# Fitting a minibinder to a DUF5655 domain-containing protein

How does a small helical protein grip a β-sheet where oily side chains lie among charged ones? It must cover the nonpolar patches without stranding a charge away from both water and a partner. This is the problem that our target, a DUF5655 domain-containing protein from Desulfurococcus, poses for a 93-residue minibinder.

Target sequence: MVASEVEEAIKSVLAENKYKVIVKDIWEKSLTSGTMGFRLIYGIKEDSVVIARLGMNSIRLTIILRNSLSSEKASRLEEDGWKIDVRDEETVLSLRINNVQTEARYIWELLVKSLG

Starting binder: HKLTVKEVKKMVKKVIDKLEEDPESDNPAVIRERLYKKLAKKFKGSDKELLKAVVKVAKKKDTAAAKELVETFKALIIAYSGTEYSDEELEDQ

Predicted structure:
Amino acid sequence: MVASEVEEAIKSVLAENKYKVIVKDIWEKSLTSGTMGFRLIYGIKEDSVVIARLGMNSIRLTIILRNSLSSEKASRLEEDGWKIDVRDEETVLSLRINNVQTEARYIWELLVKSLG
Amino acid sequence: HKLTVKEVKKMVKKVIDKLEEDPESDNPAVIRERLYKKLAKKFKGSDKELLKAVVKVAKKKDTAAAKELVETFKALIIAYSGTEYSDEELEDQ
């Protein structure tokens, strides 16, 4: 289970960067496995969308930018583990963290660096 | 080439089925965003009509993948057009 401190860190960074924050809980009843769920945090503003998916065993972060990245910033993001998908009108950054014991401070610092 | 409502629903169902079958194949958020961009560019109707079509397909599926796609489209429409639709506005007629 992802710790509540991680969720609060994500919402705090998004709010500090002037994103509109939307939180949704998604639940599914499987025919064979019972009830499953995860939490989605969206950060929305004019030039970017941030999507955080907080699951049972992993955290998935996606940043959609409607502007270009400098090669210098792209290199730093790749060093931090981001996968970068450059398209005609936007760039999509993806990162998956498979350790739900990850500290909230680490997630906070990662996002401050990536959104700054 | 402009897409009809029927074609949109078919593409949406196909993507939901893909996300249900293999959630680890690619980054699911990238798949959902790519679908949105393609539909928003090629659909001949309004953003509201697009979202209604997605909601209608998603209600039939009633899975986490379908629900997440709806929420993703809502978020992207807010980001690109500034418009937030209520659940009541999106109900099937």
């Amino acid at each position: 289970m992802v710790a509540s401190e991680v969720e609060e860190a994500i919402k705090s960074v998004l709010a500090e960067n002037k994103y509109k924050v939307i939180v949704k809980d998604i639940w599914e009843k499987s025919l064979t496995s019972g009830t499953m769920g995860f939490r989605l945090i969206y950060g929305i503003k004019e030039d970017s969308v941030v999507i955080a998916r907080l699951g049972m065993n992993s955290i998935r972060l996606t940043i959609i930018l409607r502007n270009s990245l400098s090669s210098e910033k792209a290199s730093r993001l790749e060093e931090d583990g981001w996968k970068i998908d450059v398209r005609d009108e936007e760039t999509v950054l993806s990162l998956r963290i498979n350790n739900v014991q990850t500290e909230a401070r680490y997630i906070w610092e990662l996002l401050v660096k990536s959104l700054g | 080439h402009k897409l009809t409502v029927k074609e949109v629903k078919k593409m949406v169902k196909k993507v939901i089925d893909k996300l249900e079958e293999d959630p680890e194949s690619d980054n699911p958020a990238v798949i959902r965003e790519r679908l949105y961009k393609k539909l928003a560019k090629k659909f001949k109707g309004s953003d509201k009509e697009l979202l209604k079509a997605v909601v209608k397909v998603a209600k039939k599926k009633d899975t986490a993948a379908a629900k997440e796609l709806v929420e993703t489209f809502k978020a992207l429409i807010i980001a690109y057009s500034g418009t937030e639709y209520s659940d009541e506005e999106l109900e099937d007629q």

All structures and binding effects here come from computer models, not from measurement. Each design changes the template, meaning the best binder so far.

## Ala64Tyr/Ala79Val

Q: Binder Ala64 rests on target Glu28 and Phe38, while the backbone of binder Ala79 hydrogen-bonds to target Arg66. Should Ala64Tyr/Ala79Val bind worse than the starting template?

A: Yes, it is predicted to bind far worse. The tyrosine also reaches target Met36 and Gly37, and the valine meets target Ile44, but the Arg66 bond and binder Glu33's salt bridge to target Arg87 disappear. The added bulk may cost more in polar contacts than it repays.

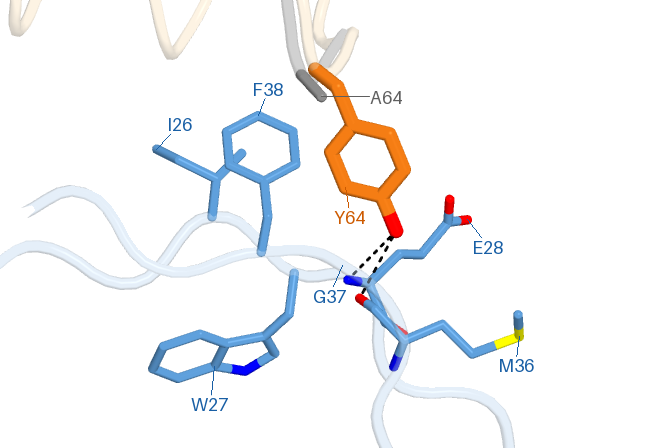
Ala64Tyr near target Glu28, Met36 and Phe38, with the old side chain gray, the new one orange and target residues blue. Each close-up shows one of several predicted models, with close polar atoms joined by dashes; the discussion ignores those that don't recur across predictions.

## Asn27Asp

Q: Asn27, in a binder loop, hydrogen-bonds to target Ser94. Is Asn27Asp a poorer binder than the template?

A: No, it is predicted to be better. Aspartate keeps that bond and adds a salt bridge to target Lys83, so it probably helps by supplying charge in nearly the same shape. This design becomes the template.

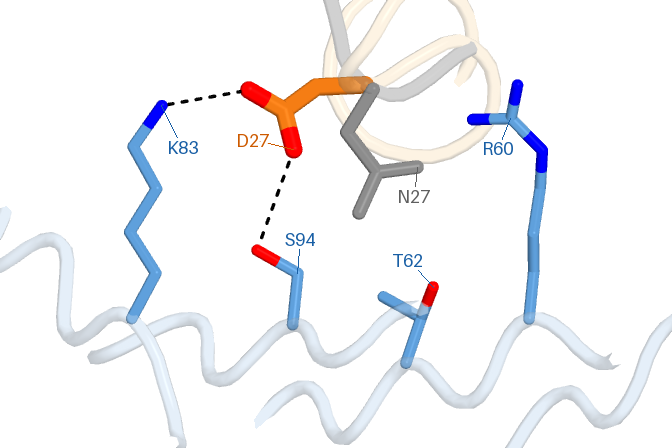
Asn27Asp with target Lys83 and Ser94.

## Ala64Ile/Lys67Asp

Q: Binder Ala64 touches target Glu28 and Phe38; binder Lys67 lies against target Ile26 and hydrogen-bonds to the Trp27 backbone. What happens with Ala64Ile/Lys67Asp?

A: Predicted binding deteriorates sharply. Binder Asp67 and Asp62 both pair with target Lys29, but hydrogen bonds to target Trp27 and Glu28 vanish, and binder Ala75 leaves target Ile44. On this template, the pair may seat helix 4 less well.

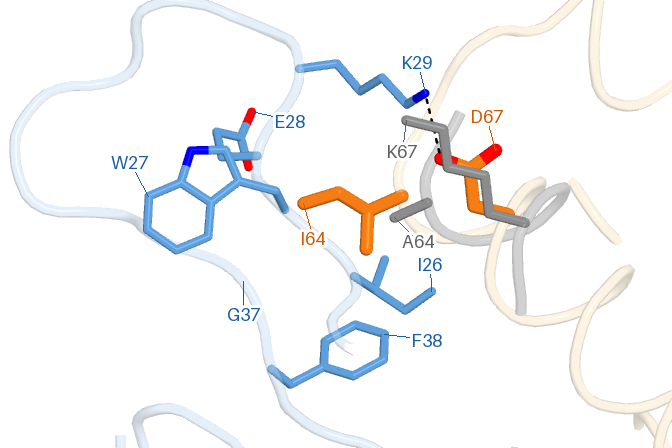
Ala64Ile/Lys67Asp with target Ile26, Lys29 and Phe38.

## Ser86Thr

Q: Binder loop residue Ser86 has no lasting contact with the target. Should Ser86Thr bind worse than the template?

A: No, it is expected to bind about the same. Threonine finds no steady partner either, which probably explains the tie. The template keeps serine.

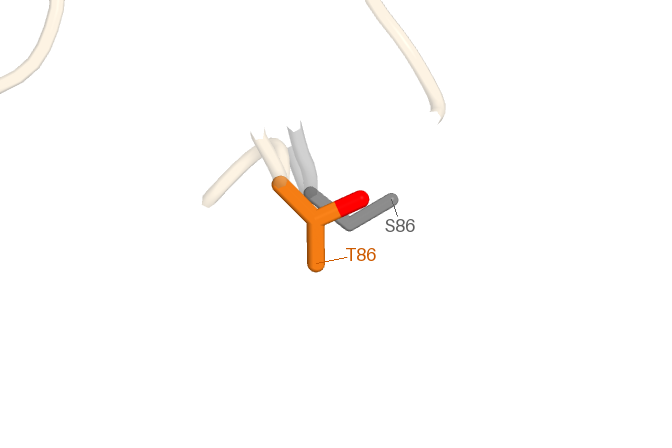
Ser86Thr, with no target residue near enough to draw.

## Lys67Phe/Glu71Gly/Ala79Val

Q: Along binder helix 4, Lys67 contacts target Ile26 and Trp27, Glu71 lies on target Lys24 and Tyr42, and Ala79 grazes the area around target Ile44. Is Lys67Phe/Glu71Gly/Ala79Val a poorer binder?

A: Yes, far poorer in the prediction. The binder cannot be placed reliably, so there are no new contacts to interpret. Glycine may loosen the helix, but no single change can be blamed.

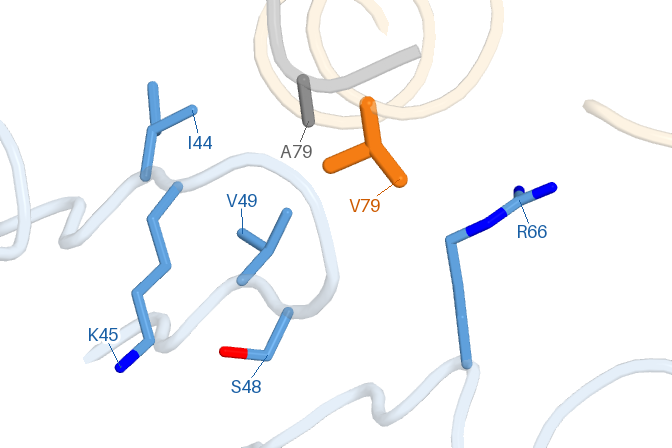
Ala79Val with target Ile44, Val49 and Arg66.

## Glu24Leu/Ala75Phe

Q: Binder Glu24 forms a salt bridge with target Arg96, and binder Ala75 sits against target Tyr42 and Ile44. What does Glu24Leu/Ala75Phe do to binding?

A: Modelled binding falls steeply. Leucine gives up the salt bridge. Phenylalanine extends to target Gly43 and Val49, while binder Glu71 and Thr72 lose contacts with target Tyr42, suggesting that the ring props the helix away.

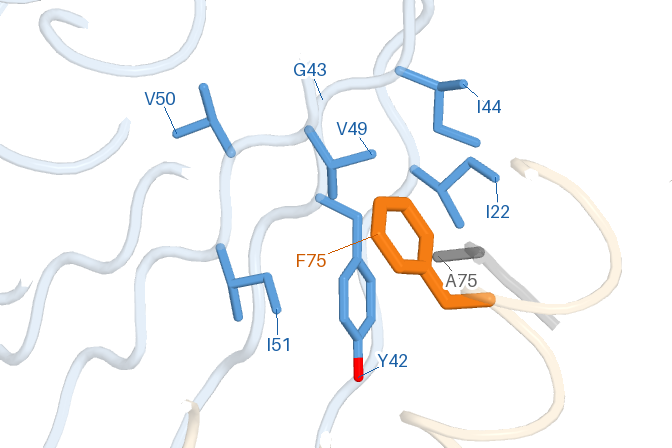
Ala75Phe with target Tyr42, Ile44 and Val49.

## Lys37Asn/Ala79Arg

Q: Binder Lys37, in helix 2, pairs with target Glu89 and Glu90; binder Ala79 skims target Val49, Arg66 and their neighbors. Should we expect Lys37Asn/Ala79Arg to bind worse?

A: Yes, the prediction is much worse. Asparagine loses the salt bridges. The arginine reaches target Glu90, Ser48 and Val49 but also approaches target Arg66, so lost attraction and new repulsion may both contribute.

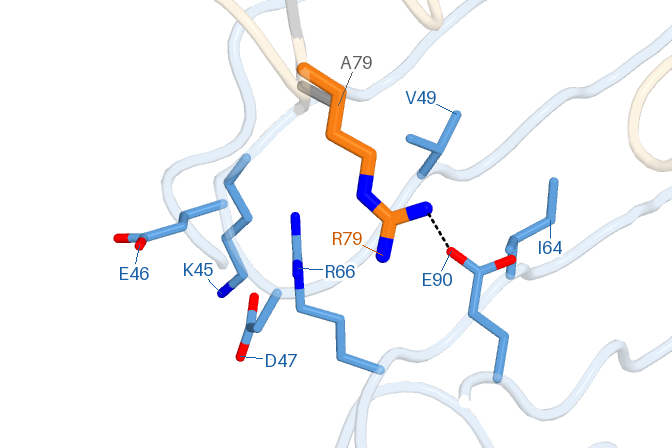
Ala79Arg with target Val49, Arg66 and Glu90.

## Lys37Asn/Thr63Tyr

Q: Binder Lys37 bridges to target Glu89 and Glu90, and binder loop residue Thr63 just reaches target Glu28. Is Lys37Asn/Thr63Tyr poorer than the template?

A: Yes, it is computed to be far poorer. Asparagine only brushes target Arg66, tyrosine finds no stable contact, and binder Tyr80 loses its hydrogen bond to target Glu90. Losing the lysine's charge is a plausible cause, though it is not tested alone.

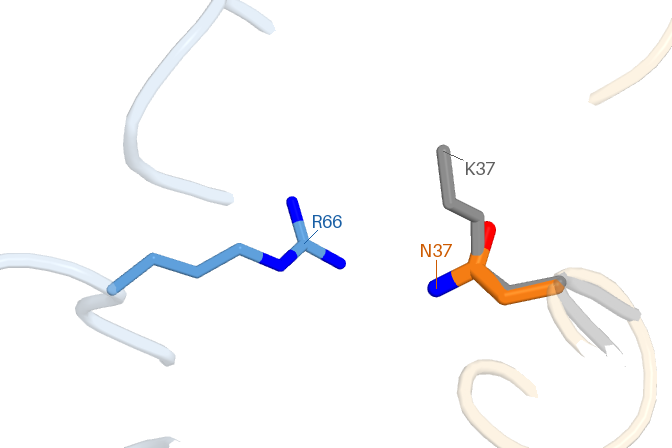
Lys37Asn near target Arg66, with the old binder laid onto the new pose.

## Glu71Tyr/Thr72Lys

Q: Binder Glu71 rests on target Lys24 and Tyr42, and binder Thr72 hydrogen-bonds to that same tyrosine. How does binding respond to Glu71Tyr/Thr72Lys?

A: It is predicted to deteriorate greatly, and no trustworthy arrangement of the complex emerges. Perhaps the larger side chains cannot fit around target Tyr42, or the shift toward positive charge disagrees with target Lys24.

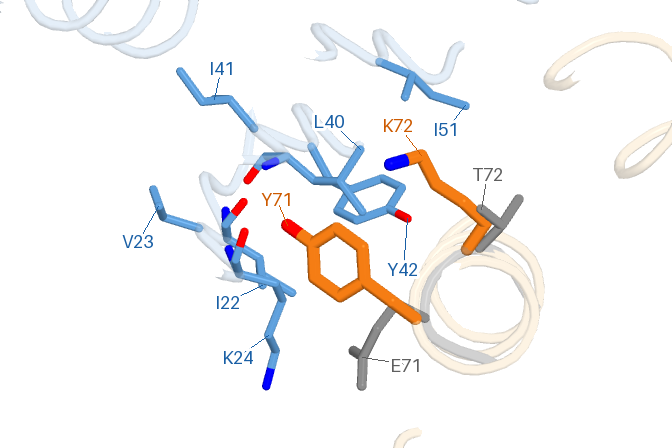
Glu71Tyr/Thr72Lys laid onto the earlier design's pose, near target Lys24 and Tyr42.

## Ala64Ile

Q: Binder Ala64 nestles against target Glu28 and Phe38, with its backbone hydrogen-bonded to the glutamate. Should Ala64Ile alone bind worse?

A: Yes, it is modelled as worse than the template. Isoleucine touches the same residues but loses the hydrogen bond. The binder shifts, breaking salt bridges to target Asp85 and Glu90, so this template seems unable to absorb the extra bulk in place.

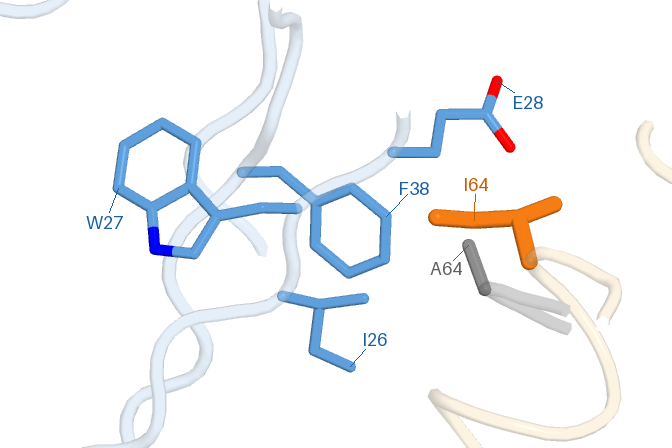
Ala64Ile with target Glu28 and Phe38.

## Ser25Asn

Q: The backbone of binder loop residue Ser25 hydrogen-bonds to target Arg60. Is Ser25Asn a poorer binder?

A: Yes, it is predicted to be poorer. The bond gives way to a glancing contact. A side chain influences the shape of its own backbone, and asparagine may bend this loop differently.

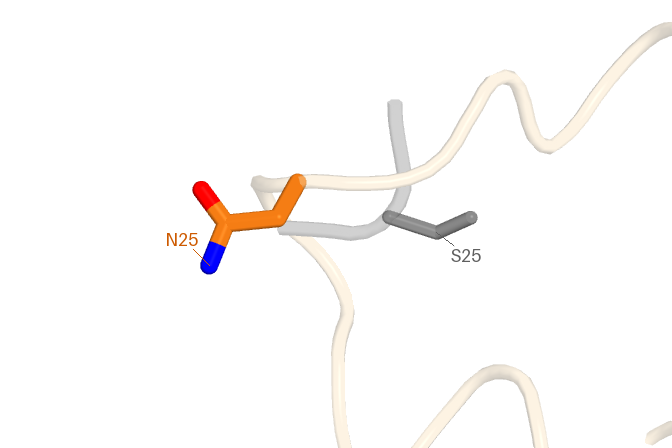
Ser25Asn, with no target residue close enough to show.

## Ala29Pro

Q: Binder Ala29, early in helix 2, lies against target Thr62. What happens when the binder carries Ala29Pro?

A: Computed binding drops a long way. Proline keeps the contact, but the binder moves: its Asp27 loses target Ser94 and its Pro28 leaves target Arg60. Consecutive prolines probably constrain the start of the helix, and new contacts elsewhere do not compensate.

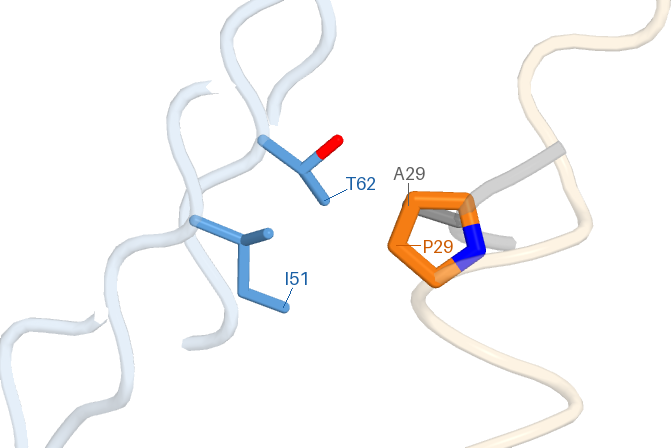
Ala29Pro with target Ile51 and Thr62.

## Ala79Gly

Q: Binder Ala79 makes only light contact around target Ile44, Val49 and Arg66. Should Ala79Gly bind worse than the template?

A: Yes, weaker binding is expected. Glycine drifts toward target Lys20 and Ile22 as the binder repositions and helix 2 exchanges salt-bridge partners. Alanine may matter for steadying helix 4 even where it touches little.

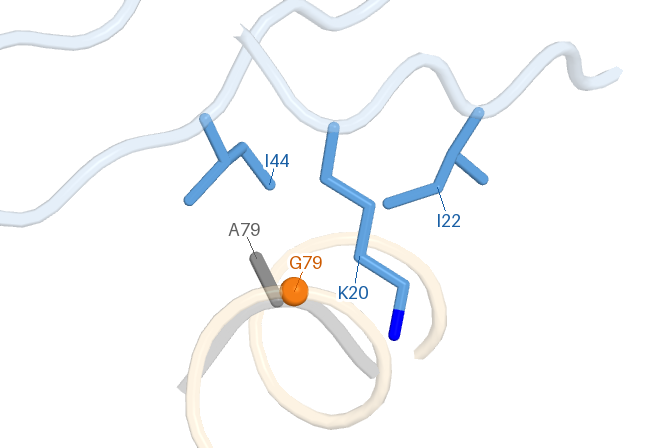
Ala79Gly near target Lys20, Ile22 and Ile44, with the old binder laid onto the new pose.

## Asp26Glu

Q: Binder Asp26 uses its loop backbone to hydrogen-bond to target Arg60. Does Asp26Glu make a poorer binder?

A: Yes, a poorer one by prediction. Glutamate merely grazes that arginine, and binder Ala75 loses target Ile44. Since the charge is unchanged, the longer side chain probably alters the loop's geometry.

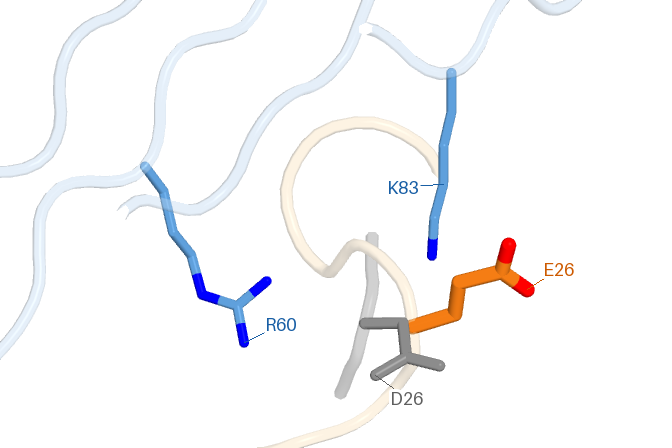
Asp26Glu with target Arg60 and Lys83.

## Leu76Trp

Q: Binder Leu76, in helix 4, scarcely reaches target Val49 and Ile64. What becomes of binding with Leu76Trp?

A: It is predicted to weaken severely. Tryptophan settles on target Val49, but binder Pro28, Ile78 and Tyr80 lose contacts with target Arg60, Ile44 and Glu90, respectively. The double ring may be too broad for this space.

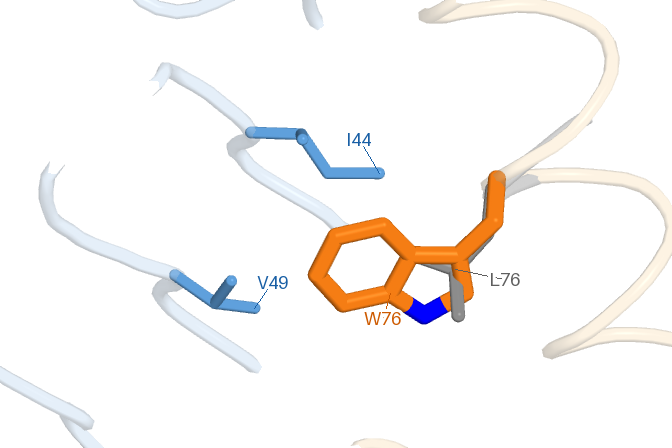
Leu76Trp near target Ile44 and Val49, with the old binder laid onto the new pose.

## Glu33Tyr/Leu76Tyr

Q: Binder Glu33 rests on target Ile64, close to the like charge of target Glu90; binder Leu76 brushes target Val49 and Ile64. Should Glu33Tyr/Leu76Tyr bind worse?

A: No, it is predicted to bind better. Binder Tyr33 covers target Ile64 and Val92 and hydrogen-bonds to target Glu90, while binder Tyr76 covers target Val49 and Ile64. Fuller packing and relief of repulsion are likely reasons, though the credit cannot be divided. Both changes join Asn27Asp in the template.

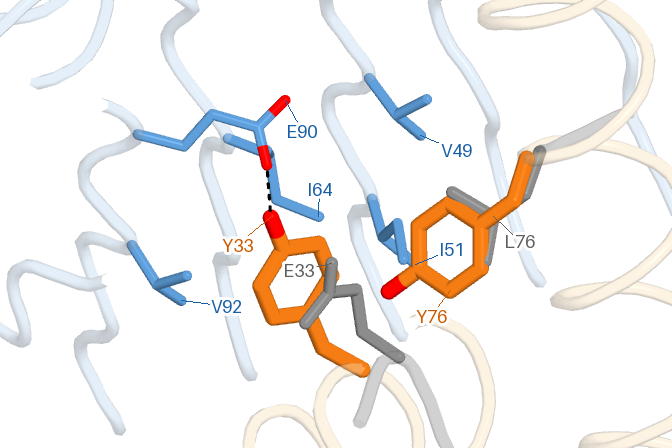
Glu33Tyr/Leu76Tyr with target Val49, Ile64, Glu90 and Val92.

## Val30Ala/Ala64Ile/Lys67Asp

Q: Binder Val30 skims target Asp85 and Val92, binder Ala64 contacts target Glu28 and Phe38, and binder Lys67 holds target Ile26 and Trp27. Is Val30Ala/Ala64Ile/Lys67Asp poorer than the new template?

A: No, it is computed to be better, and all three changes are kept. The binder shifts, placing its Ala30 on target Val92, its Ile64 on target Glu28 and Phe38, and its Asp67 in a salt bridge with target Lys29. Its loop gains bonds to target Arg87 and Thr62, although binder Tyr33 releases target Glu90 and Val92.

Ala64Ile/Lys67Asp fares badly on the earlier template. The smaller residue at binder position 30, the new tyrosines, or both may permit a seating that suits the pair.

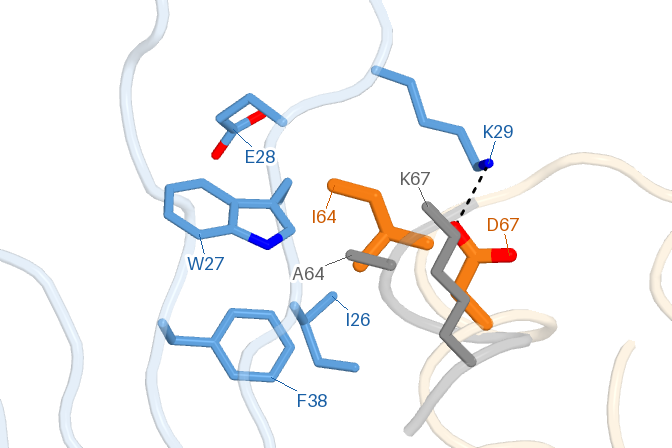
Ala64Ile/Lys67Asp with target Glu28, Lys29 and Phe38.

## Glu24Trp/Asp26Ala/Ala79Glu

Q: Binder Glu24 and Asp26 pair with target Arg96 and Arg87, respectively, and binder Ala79 now rests on target Ile44. What happens with Glu24Trp/Asp26Ala/Ala79Glu?

A: Predicted binding deteriorates greatly. Tryptophan lies against target Arg96, alanine has no steady partner, and glutamate touches target Lys20 and Ile44. Losing the loop's salt bridges probably hurts, as may placing a charge beside isoleucine.

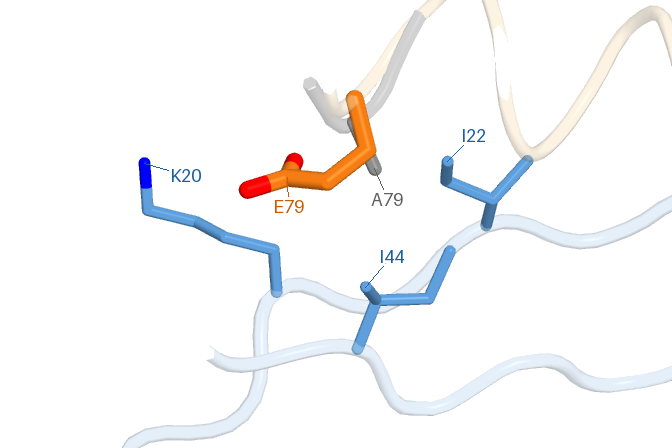
Ala79Glu with target Lys20, Ile22 and Ile44.

## Pro28Ile/Tyr80Phe

Q: Binder Pro28 leans on target Arg60, and binder Tyr80 on target Ile44. Should Pro28Ile/Tyr80Phe bind worse than the template?

A: Yes, it is expected to bind worse. Phenylalanine keeps its contact, but the new isoleucine hardly reaches target Arg60, and the binder loop loses its bonds to target Arg87 and Thr62. This suggests that proline shapes the loop, although the changes are not tested separately.

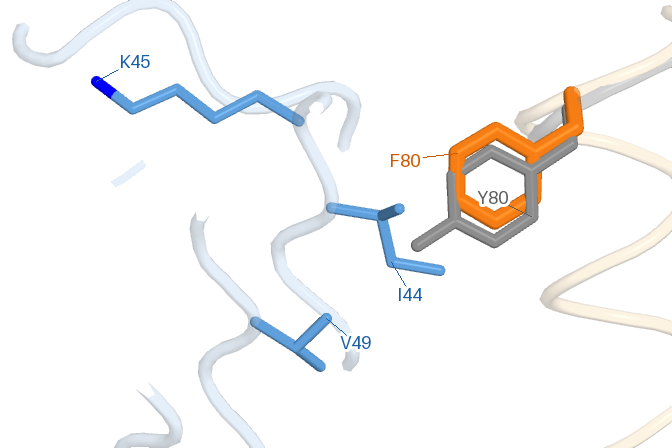
Tyr80Phe with target Ile44, Lys45 and Val49.

## What this target wants from a binder

The best design carries Asn27Asp/Val30Ala/Glu33Tyr/Ala64Ile/Lys67Asp/Leu76Tyr. It is predicted to bind far better than the starting binder, and its interface is modelled with confidence.

Final sequence: HKLTVKEVKKMVKKVIDKLEEDPESDDPAAIRYRLYKKLAKKFKGSDKELLKAVVKVAKKKDTIAADELVETFKAYIIAYSGTEYSDEELEDQ

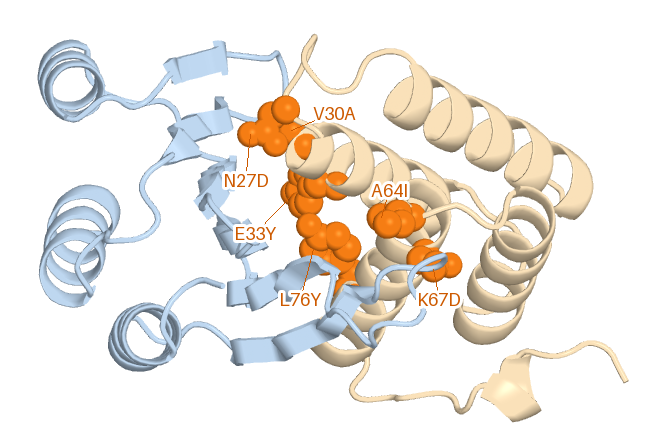
The final complex, with the target pale blue, the binder pale orange and side chains that differ from the start as orange spheres.

At the center of the site, the predictions favor tyrosines together at binder positions 33 and 76, covering target Ile44, Val49 and Ile64. Around them, small side chains lie close to the sheet: alanine at binder positions 29, 30, 75 and 79, and binder Thr72 hydrogen-bonded to target Tyr42.

Toward the edges, they favor acids facing the target's bases. Binder Glu24, Asp26, Glu68 and Glu71 pair with target Arg96, Arg87, Arg53 and Lys24, respectively, and binder Asp62 and Asp67 share target Lys29. Binder Asp27, the only change that improves the prediction alone, ends up hydrogen-bonded to target Thr62 and Ser94. Binder Ile64 and Asp67 are favored only in the company of Ala30 and the tyrosines.

The predictions argue against disturbing binder Ser25 and Asp26, and against proline at binder position 29, tryptophan at 76 or glycine at 79. Larger residues at 75 or 79 and replacements for binder Glu24, Pro28, Lys37 or Glu71 also look unfavorable, though only combined changes test them. Above all, avoid gaining a local contact at the expense of how the rest of the binder sits on the sheet.